Biochemist: Our target is a DUF7683 domain-containing protein from Streptomycetaceae, possibly one domain of it: MPPDDLNMVWRISAFRGDHSLHSELPIGKDQLAKLREVVAPDPDDPWYMFSYPVPLDVWSKVNEILHCGPPDPDLEYFISGYAADR

The starting design is a 91-residue helical minibinder: MSLEEKFEKFFKDVEENFGEEALAILKKALYEIKEKKGVSPKEFLEYLIENGKDFEIEKLLEAIKNGELDPKTSLPRLIAILYYNYIEAMR

In silico complex, binder last:
Amino acid sequence: MPPDDLNMVWRISAFRGDHSLHSELPIGKDQLAKLREVVAPDPDDPWYMFSYPVPLDVWSKVNEILHCGPPDPDLEYFISGYAADR
Amino acid sequence: MSLEEKFEKFFKDVEENFGEEALAILKKALYEIKEKKGVSPKEFLEYLIENGKDFEIEKLLEAIKNGELDPKTSLPRLIAILYYNYIEAMR
Repeated sequence: MPPDDLNMVWRISAFRGDHSLHSELPIGKDQLAKLREVVAPDPDDPWYMFSYPVPLDVWSKVNEILHCGPPDPDLEYFISGYAADR
Repeated sequence: MSLEEKFEKFFKDVEENFGEEALAILKKALYEIKEKKGVSPKEFLEYLIENGKDFEIEKLLEAIKNGELDPKTSLPRLIAILYYNYIEAMR
């Protein structure tokens, strides 16, 4: 569990085949709680401080949570957490 | 400084100096190293935080910050250098 003085934001990042960043989808805290059941982080990284793949085969659940539409099959999707600005 | 705090500071330093896109690319590259080489991203990054100064990583990051190197093309090179040094240190 992250310390209380950490303010974090979470996103799903979509990468092109050349590994460049295509786009990002913001994730709210309530949405993240639901996404943990779909794309669980490693037990020692509950904050998604590292990046975790979001497989395309779970995207119907992702769409139900984020209302983001269908995935682009040419992109790779990852969930990660970032420090929020102060 | 705890290990968690070291990870947070490292990622924050990358984002502040090189931008959010560079940080996202770095984290994806750490995942790919784990996938290809079987080394956890946490173990690899822990090594980098403790030994990065020995590999002139700060000079490379400064050059990216100063616009002398493109972070999109420099981050994969940085990761390769750090991975090589990590594997060598594990021997």

Where does it sit?

Structural biologist: Across several target strands, carrying Phe15, Phe78 and Tyr82, and neighbouring loops, carrying Leu21, Met49 and Phe50. The binder's helix 2 lies against the strands, while helices 1 and 3 gather around target Phe50. All structures and binding effects here are computed predictions, not experimental findings.

Biochemist: Is this binder improved by E8L+L75I?

Structural biologist: It appears so, by a large predicted margin. In helix 1, Glu8 only grazes target Met49, whereas Leu8 nestles among target Leu6, Met8, Met49 and Ala83. That hydrophobic patch plausibly suits leucine better than a carboxylate, which is costly to strip of water. Position 75 makes no lasting target contact either way, though it may contribute. Both mutations carry forward into the incumbent, our best design so far and the basis for what follows.

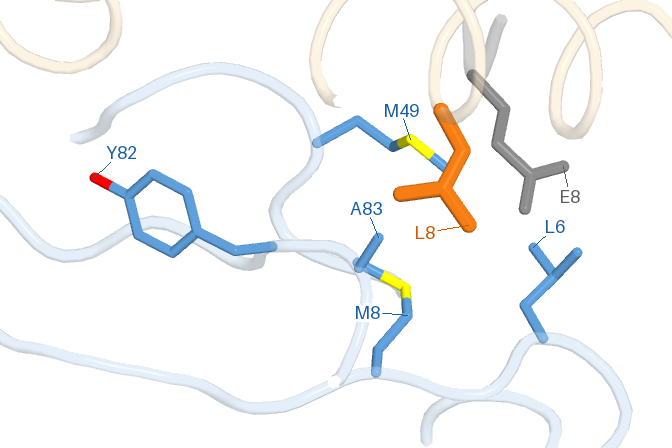
E8L, with the old side chain gray, the new one orange, and target Leu6, Met8, Met49, Tyr82 and Ala83 blue. Only one of the repeated predictions is pictured each time, with dashes for its possible hydrogen bonds; the text goes by what most predictions agree on, which may be fewer bonds.

Biochemist: Does E4I+E21V+K27L+Y31S represent an improvement?

Structural biologist: No, a large predicted regression, with no reliable placement on the target. In helix 2, Lys27 hydrogen-bonds to target Ser80 and the backbone of target Met49 and Gly81, which leucine's side chain cannot do. Serine also lacks the ring that Tyr31 rests on target Pro53 and Phe78. Either loss could matter.

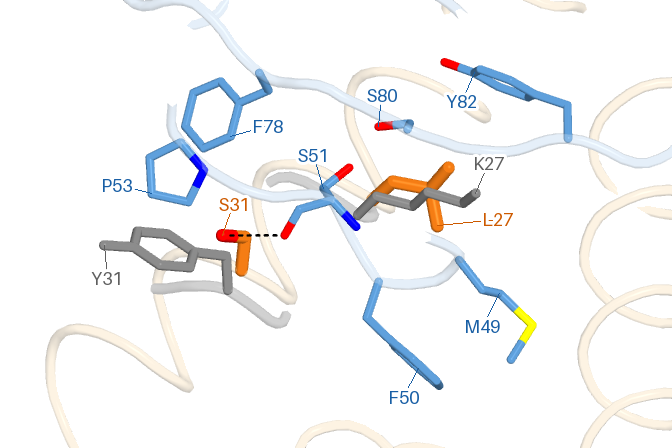
K27L+Y31S near target Met49, Pro53, Phe78 and Ser80.

Biochemist: What happens to binding with L8E+E21D?

Structural biologist: It is predicted to fall sharply. Glu8 gives up leucine's hydrophobic contacts. Binder Asp21 still touches target Leu21, but loses Glu21's hydrogen bond to that backbone and sits near the like charge of target Glu24. Both mutations probably cost something.

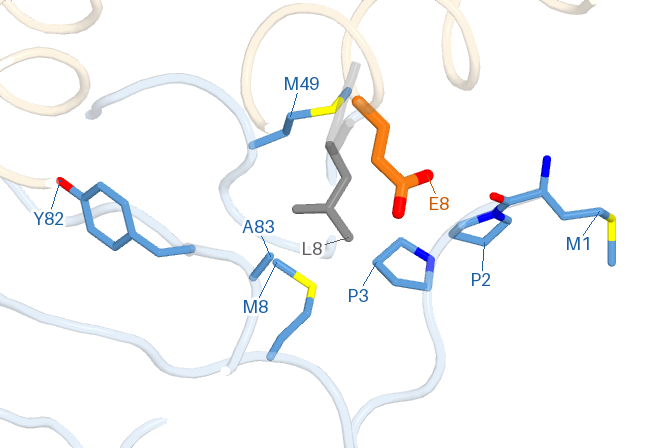
L8E near target Met1, Pro2, Met8, Met49 and Ala83.

Biochemist: Is F11K+E16F+E21K+I25Y predicted to strengthen or weaken binding?

Structural biologist: To weaken it greatly, and no trustworthy complex emerges. The incumbent's Phe11 brushes target Met49 and Phe50, so lysine may bring a charge into greasy surroundings, but I cannot separate that from the other mutations.

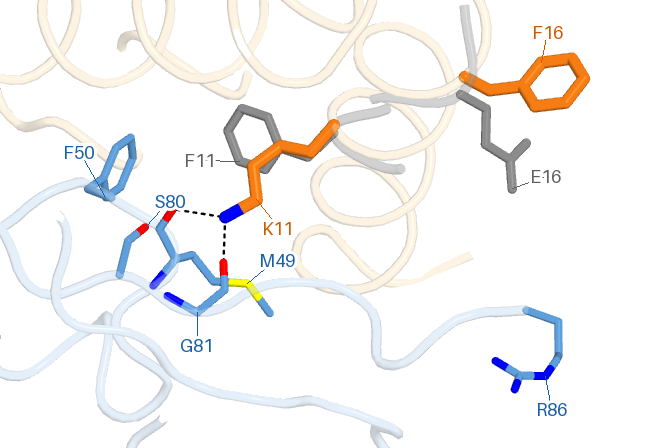
F11K+E16F near target Met49, Phe50 and Arg86.

Biochemist: Is the binder improved by F11Y+K34L?

Structural biologist: It appears not; predicted binding worsens. Tyr11 lies against target Met49 and hydrogen-bonds to its backbone, while Leu34 forfeits Lys34's salt bridge to target Asp42. The new bond may not repay the cost of desolvating a hydroxyl and losing that charge pair.

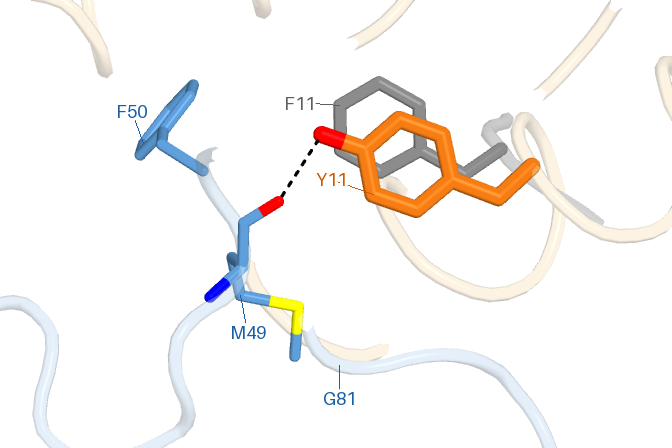
F11Y near target Met49, Phe50 and Gly81.

Biochemist: Does F11H+K42I give better binding?

Structural biologist: No, the prediction is much worse. His11 also bonds to the backbone of target Met49. In helix 3, however, Lys42's contacts with target Asp44 and Phe50, including a hydrogen bond to the aspartate's backbone, give way to Ile42 touching target Asp45. This acidic loop probably suits lysine better, though histidine may share the blame.

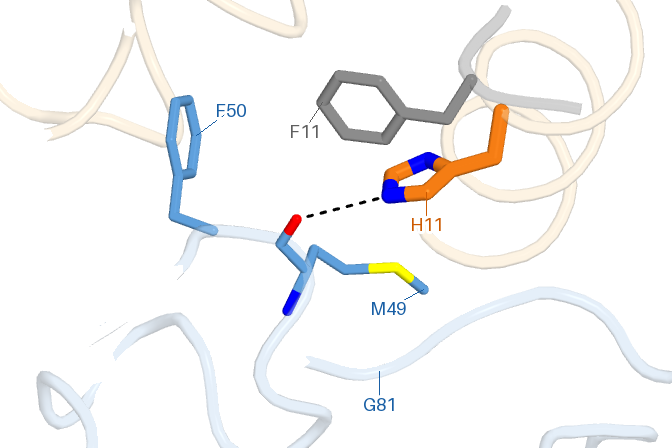
F11H near target Met49, Phe50 and Gly81.

Biochemist: How does binding respond to L8E+E21G+K27E+K72E?

Structural biologist: It is expected to drop steeply, and the binder's position becomes uncertain. Glutamates replace the hydrophobic Leu8, the hydrogen-bond donor Lys27, and Lys72, which lies along target Asp18, His19 and Ser20. Each looks mismatched; a carboxylate, for example, cannot donate hydrogen bonds to backbone carbonyls.

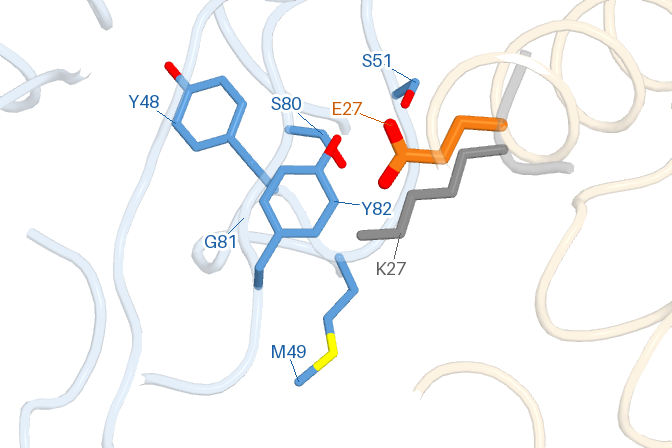
K27E, overlaid on the incumbent's pose, near target Met49, Ser80, Gly81 and Tyr82.

Biochemist: Should E21S+L23M+A24W+K27H strengthen or weaken binding?

Structural biologist: It is predicted to weaken it severely, leaving no dependable arrangement to inspect. The incumbent's Ala24 fits against target Phe15 and Leu21, where tryptophan may be too bulky. Histidine is probably also too short to reproduce Lys27's hydrogen bonds.

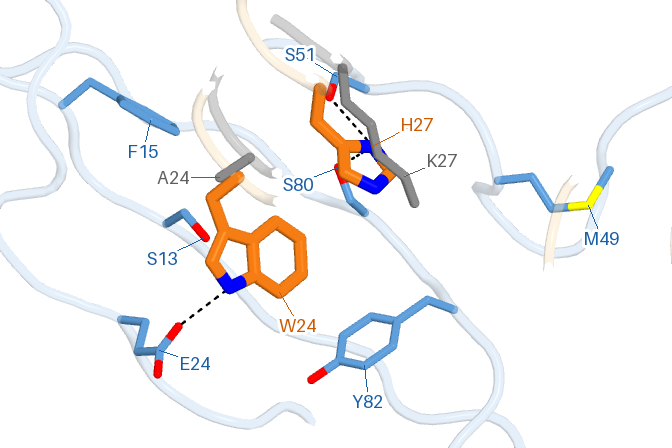
A24W+K27H near target Phe15, Met49, Ser80 and Tyr82.

Biochemist: Does L8E+K72E improve the binder?

Structural biologist: Apparently not; modelled binding is far worse. Of Leu8's partners, Glu8 keeps only target Met49. In helix 5, Glu72 merely skims target Ser20 and Leu21, perhaps repelled by target Asp18. Binder Glu21 also loses its hydrogen bond to that loop.

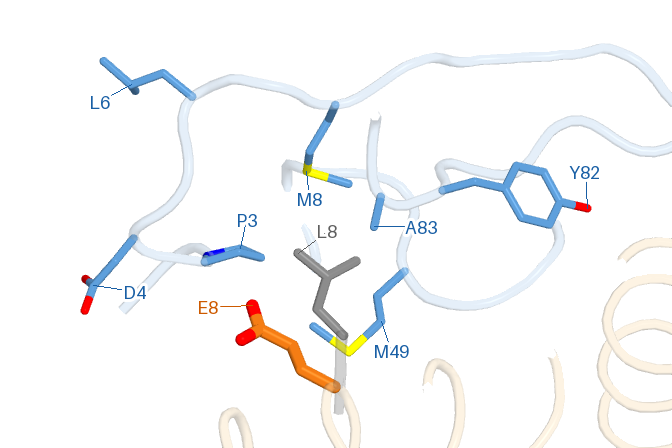
L8E near target Leu6, Met8, Met49 and Ala83.

Biochemist: Is L8E+D13E+Y31F+I75L an improvement?

Structural biologist: No, a large computed regression. It undoes both retained mutations, and position 8 again reaches only target Met49. Phe31 keeps tyrosine's contacts with target Pro53 and Phe78, and binder positions 13 and 75 have no stable target partner. Losing Leu8 is therefore the likeliest cause.

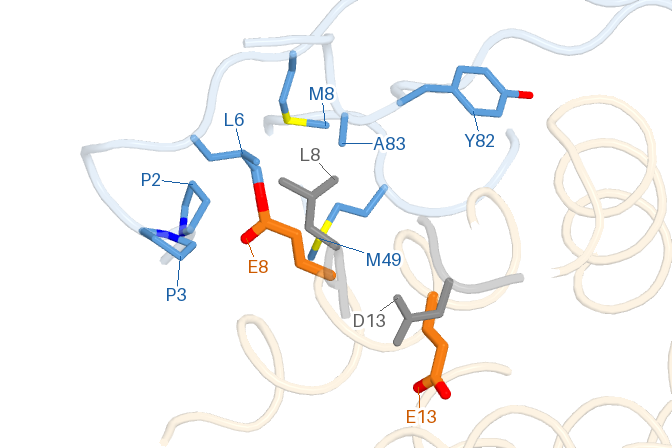
L8E+D13E with target Leu6, Met8, Met49 and Ala83.

Biochemist: What happens to binding with E16D+E21M+E32D?

Structural biologist: It goes down in the prediction. Met21 still leans on target Leu21 but loses the backbone hydrogen bond, and binder Lys28 loses its bond to target His19. Those losses may outweigh two apparent benefits: Asp32 escapes the like charge of target Glu76, and binder Lys72 gains a salt bridge to target Asp18.

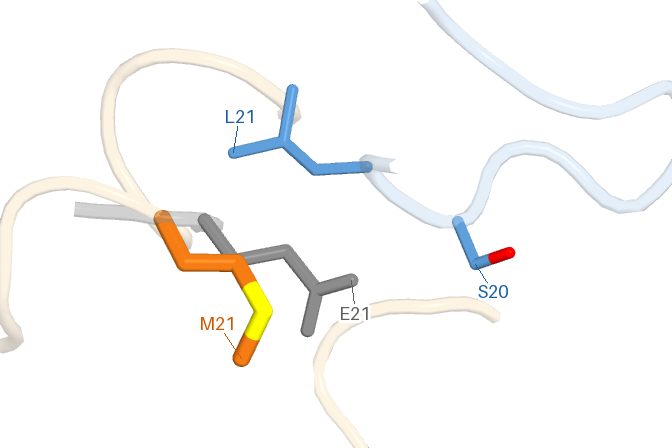
E21M near target Ser20 and Leu21.

Biochemist: Is E5R+E16R+K27L+Y31W predicted to strengthen or weaken binding?

Structural biologist: To weaken it greatly, with no convincing bound structure. The incumbent's Glu5 and Glu16 hardly reach the target, so I suspect helix 2. Leucine again removes Lys27's amino group, and tryptophan may not fit where Tyr31 meets target Pro53 and Phe78.

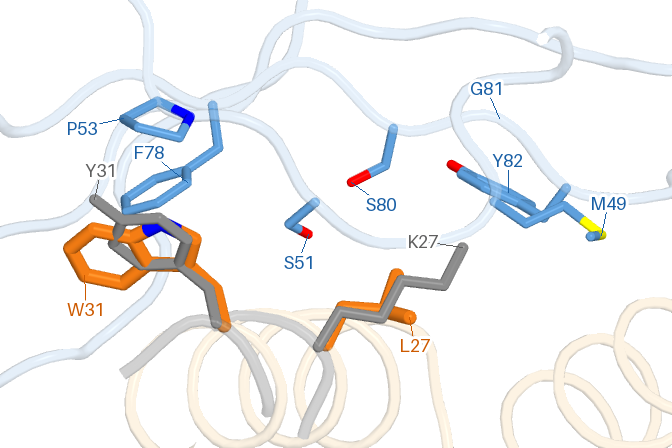
K27L+Y31W near target Met49, Pro53, Phe78, Ser80 and Gly81.

Biochemist: Is the binder improved by Y31F+P41T?

Structural biologist: It appears not; predicted binding is much poorer. Phe31 leaves target Phe78 for the target loop from Phe50 to Pro53. Thr41 gains a hydrogen bond to target Asp44, but binder Phe7 and Lys42 both lose target Phe50. Since Phe31 holds its place in the earlier design, replacing proline may drive this rearrangement.

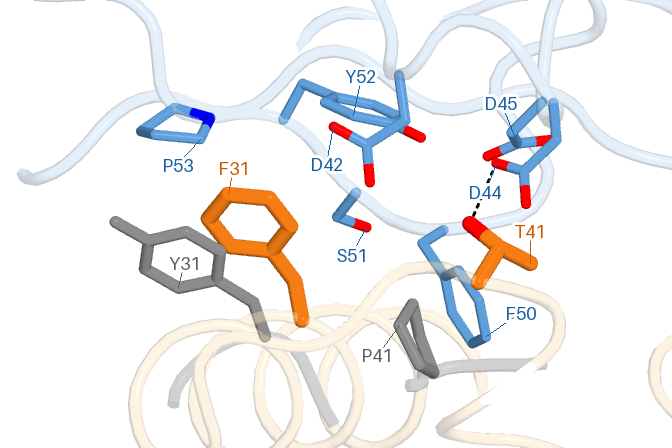
Y31F+P41T near target Asp44, Asp45, Phe50, Tyr52 and Pro53.

Biochemist: Does E21Y+L23W+Y31I represent an improvement?

Structural biologist: No, a major predicted setback, and the docking is unreliable. In the incumbent, these positions meet target Leu21, Tyr82, and Pro53 with Phe78, respectively. Enlarging two side chains while removing a ring from the third may spoil the fit of helix 2.

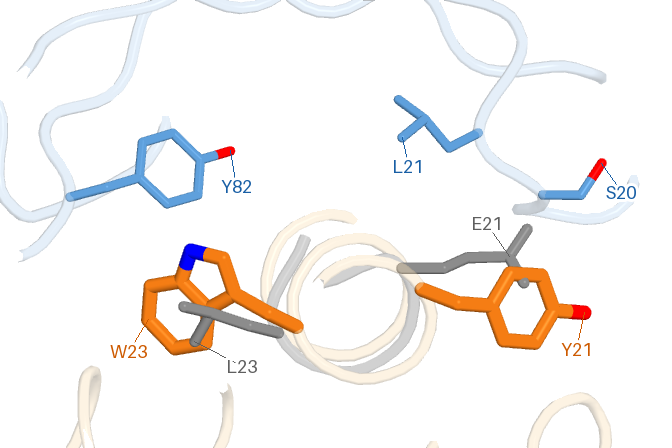
E21Y+L23W near target Ser20, Leu21 and Tyr82.

Biochemist: What does Y47F+L48I+S74G do to binding?

Structural biologist: It is predicted to go up, making this the incumbent. None of these positions, in helices 3 and 5, steadily touches the target before or after, and binder Lys34 even loses its salt bridge to target Asp42. The contacts don't explain the gain; altered packing within the binder is one possibility.

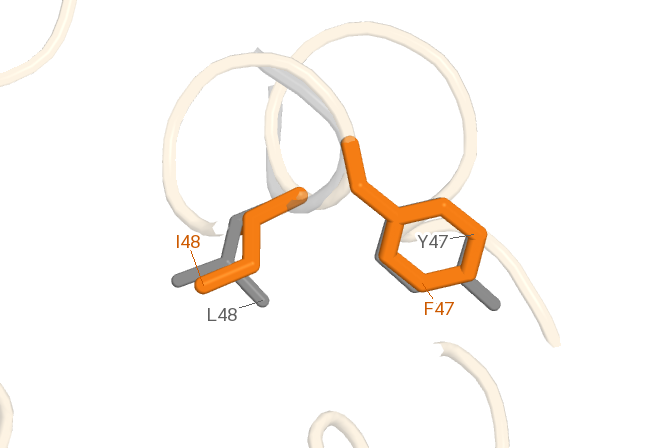
Y47F+L48I, with no target residue close enough to draw.

Biochemist: Would E4D+F7A+A24E+L30E strengthen or weaken binding?

Structural biologist: It is predicted to weaken it greatly. Phe7 and Leu30 both press against target Phe50; Ala7 loses that contact and Glu30 scarcely keeps it. Asp4 leaves target Trp47. Binder Glu24 gains a hydrogen bond to target Tyr82 but approaches the target's own Glu24. Lost hydrophobic packing and added repulsion probably combine.

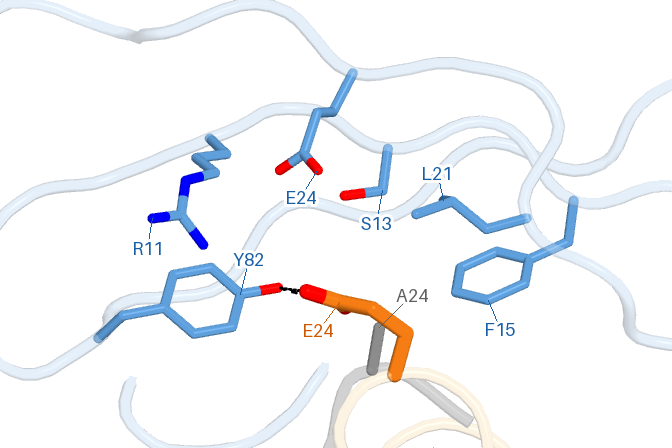
A24E near target Phe15, Leu21, Glu24 and Tyr82.

Biochemist: Is the binder improved by E4I+K27F?

Structural biologist: It appears not; computed binding is far worse, without a credible bound position. Phenylalanine cannot supply Lys27's hydrogen bonds to target Met49, Ser80 and Gly81. That explanation fits every replacement there, although changing Glu4, which rests on target Trp47, may also hurt.

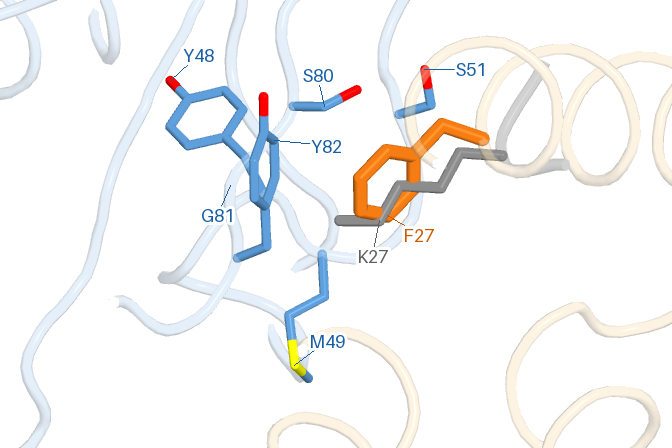
K27F near target Met49, Ser80, Gly81 and Tyr82.

Biochemist: Does F18Y+L26F+A29S+K53Y represent an improvement?

Structural biologist: Yes, a predicted improvement, and it becomes the incumbent. Neither the old nor the new side chains keep contact with the target, and binder Lys28 loses its hydrogen bond to target His19. Again, the contacts leave the gain unexplained.

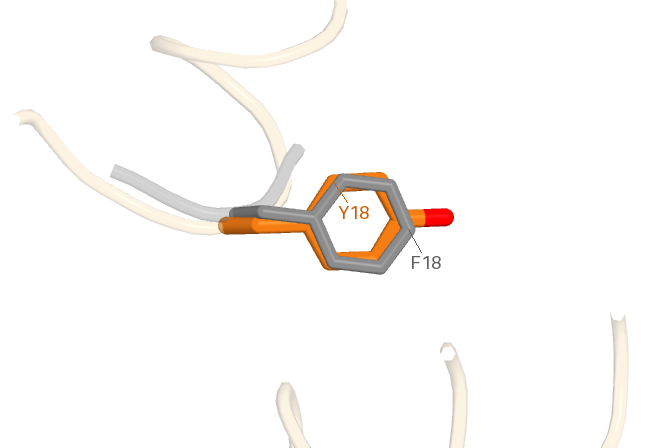
F18Y, with no target residue near enough to show.

Biochemist: Which design is best overall?

Structural biologist: That last one, carrying E8L+F18Y+L26F+A29S+Y47F+L48I+K53Y+S74G+L75I. It has a confidently modelled interface and is predicted to bind far better than the start. Its sequence is: MSLEEKFLKFFKDVEENYGEEALAIFKKSLYEIKEKKGVSPKEFLEFIIENGYDFEIEKLLEAIKNGELDPKTGIPRLIAILYYNYIEAMR

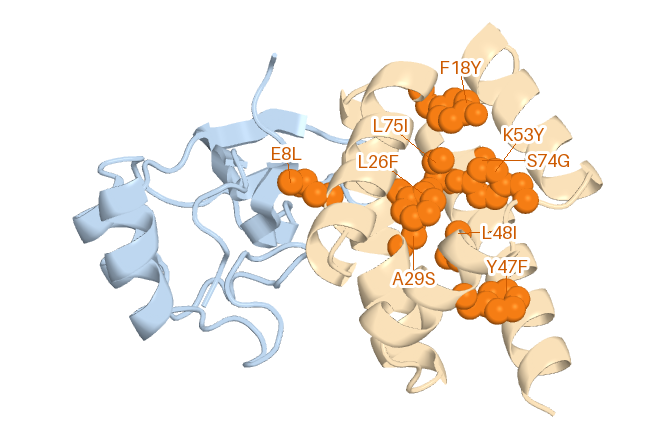
The final complex, with the target pale blue, the binder pale orange, and side chains that differ from the start as orange spheres.

Biochemist: So what does this target want from a binder?

Structural biologist: The mutations come in groups, so individual roles are inferences. The predictions most consistently favor leucine at binder position 8, against target Leu6, Met8, Met49 and Ala83, and lysine at 27, donating hydrogen bonds to target Met49, Ser80 and Gly81.

They also favor keeping nonpolar binder residues around target Phe50: Phe7, Phe11, Leu30, Pro41 and Leu45. Along helix 2, the best design keeps Leu23 on target Tyr82, a small Ala24 against target Phe15 and Leu21, and aromatic Tyr31 on target Pro53 and Phe78. Polar side chains complete the site, with Glu21 bonding to the backbone of target Leu21, and Lys28, Lys42 and Lys72 beside target Glu76, Asp44 and Asp18, respectively.

Mutations away from the interface can help. Within it, the predictions favor avoiding acids at binder positions 8, 24, 30 and 72, extra bulk at 23 and 24, more polar side chains at 11 even when they add a hydrogen bond, and any loss of Lys27.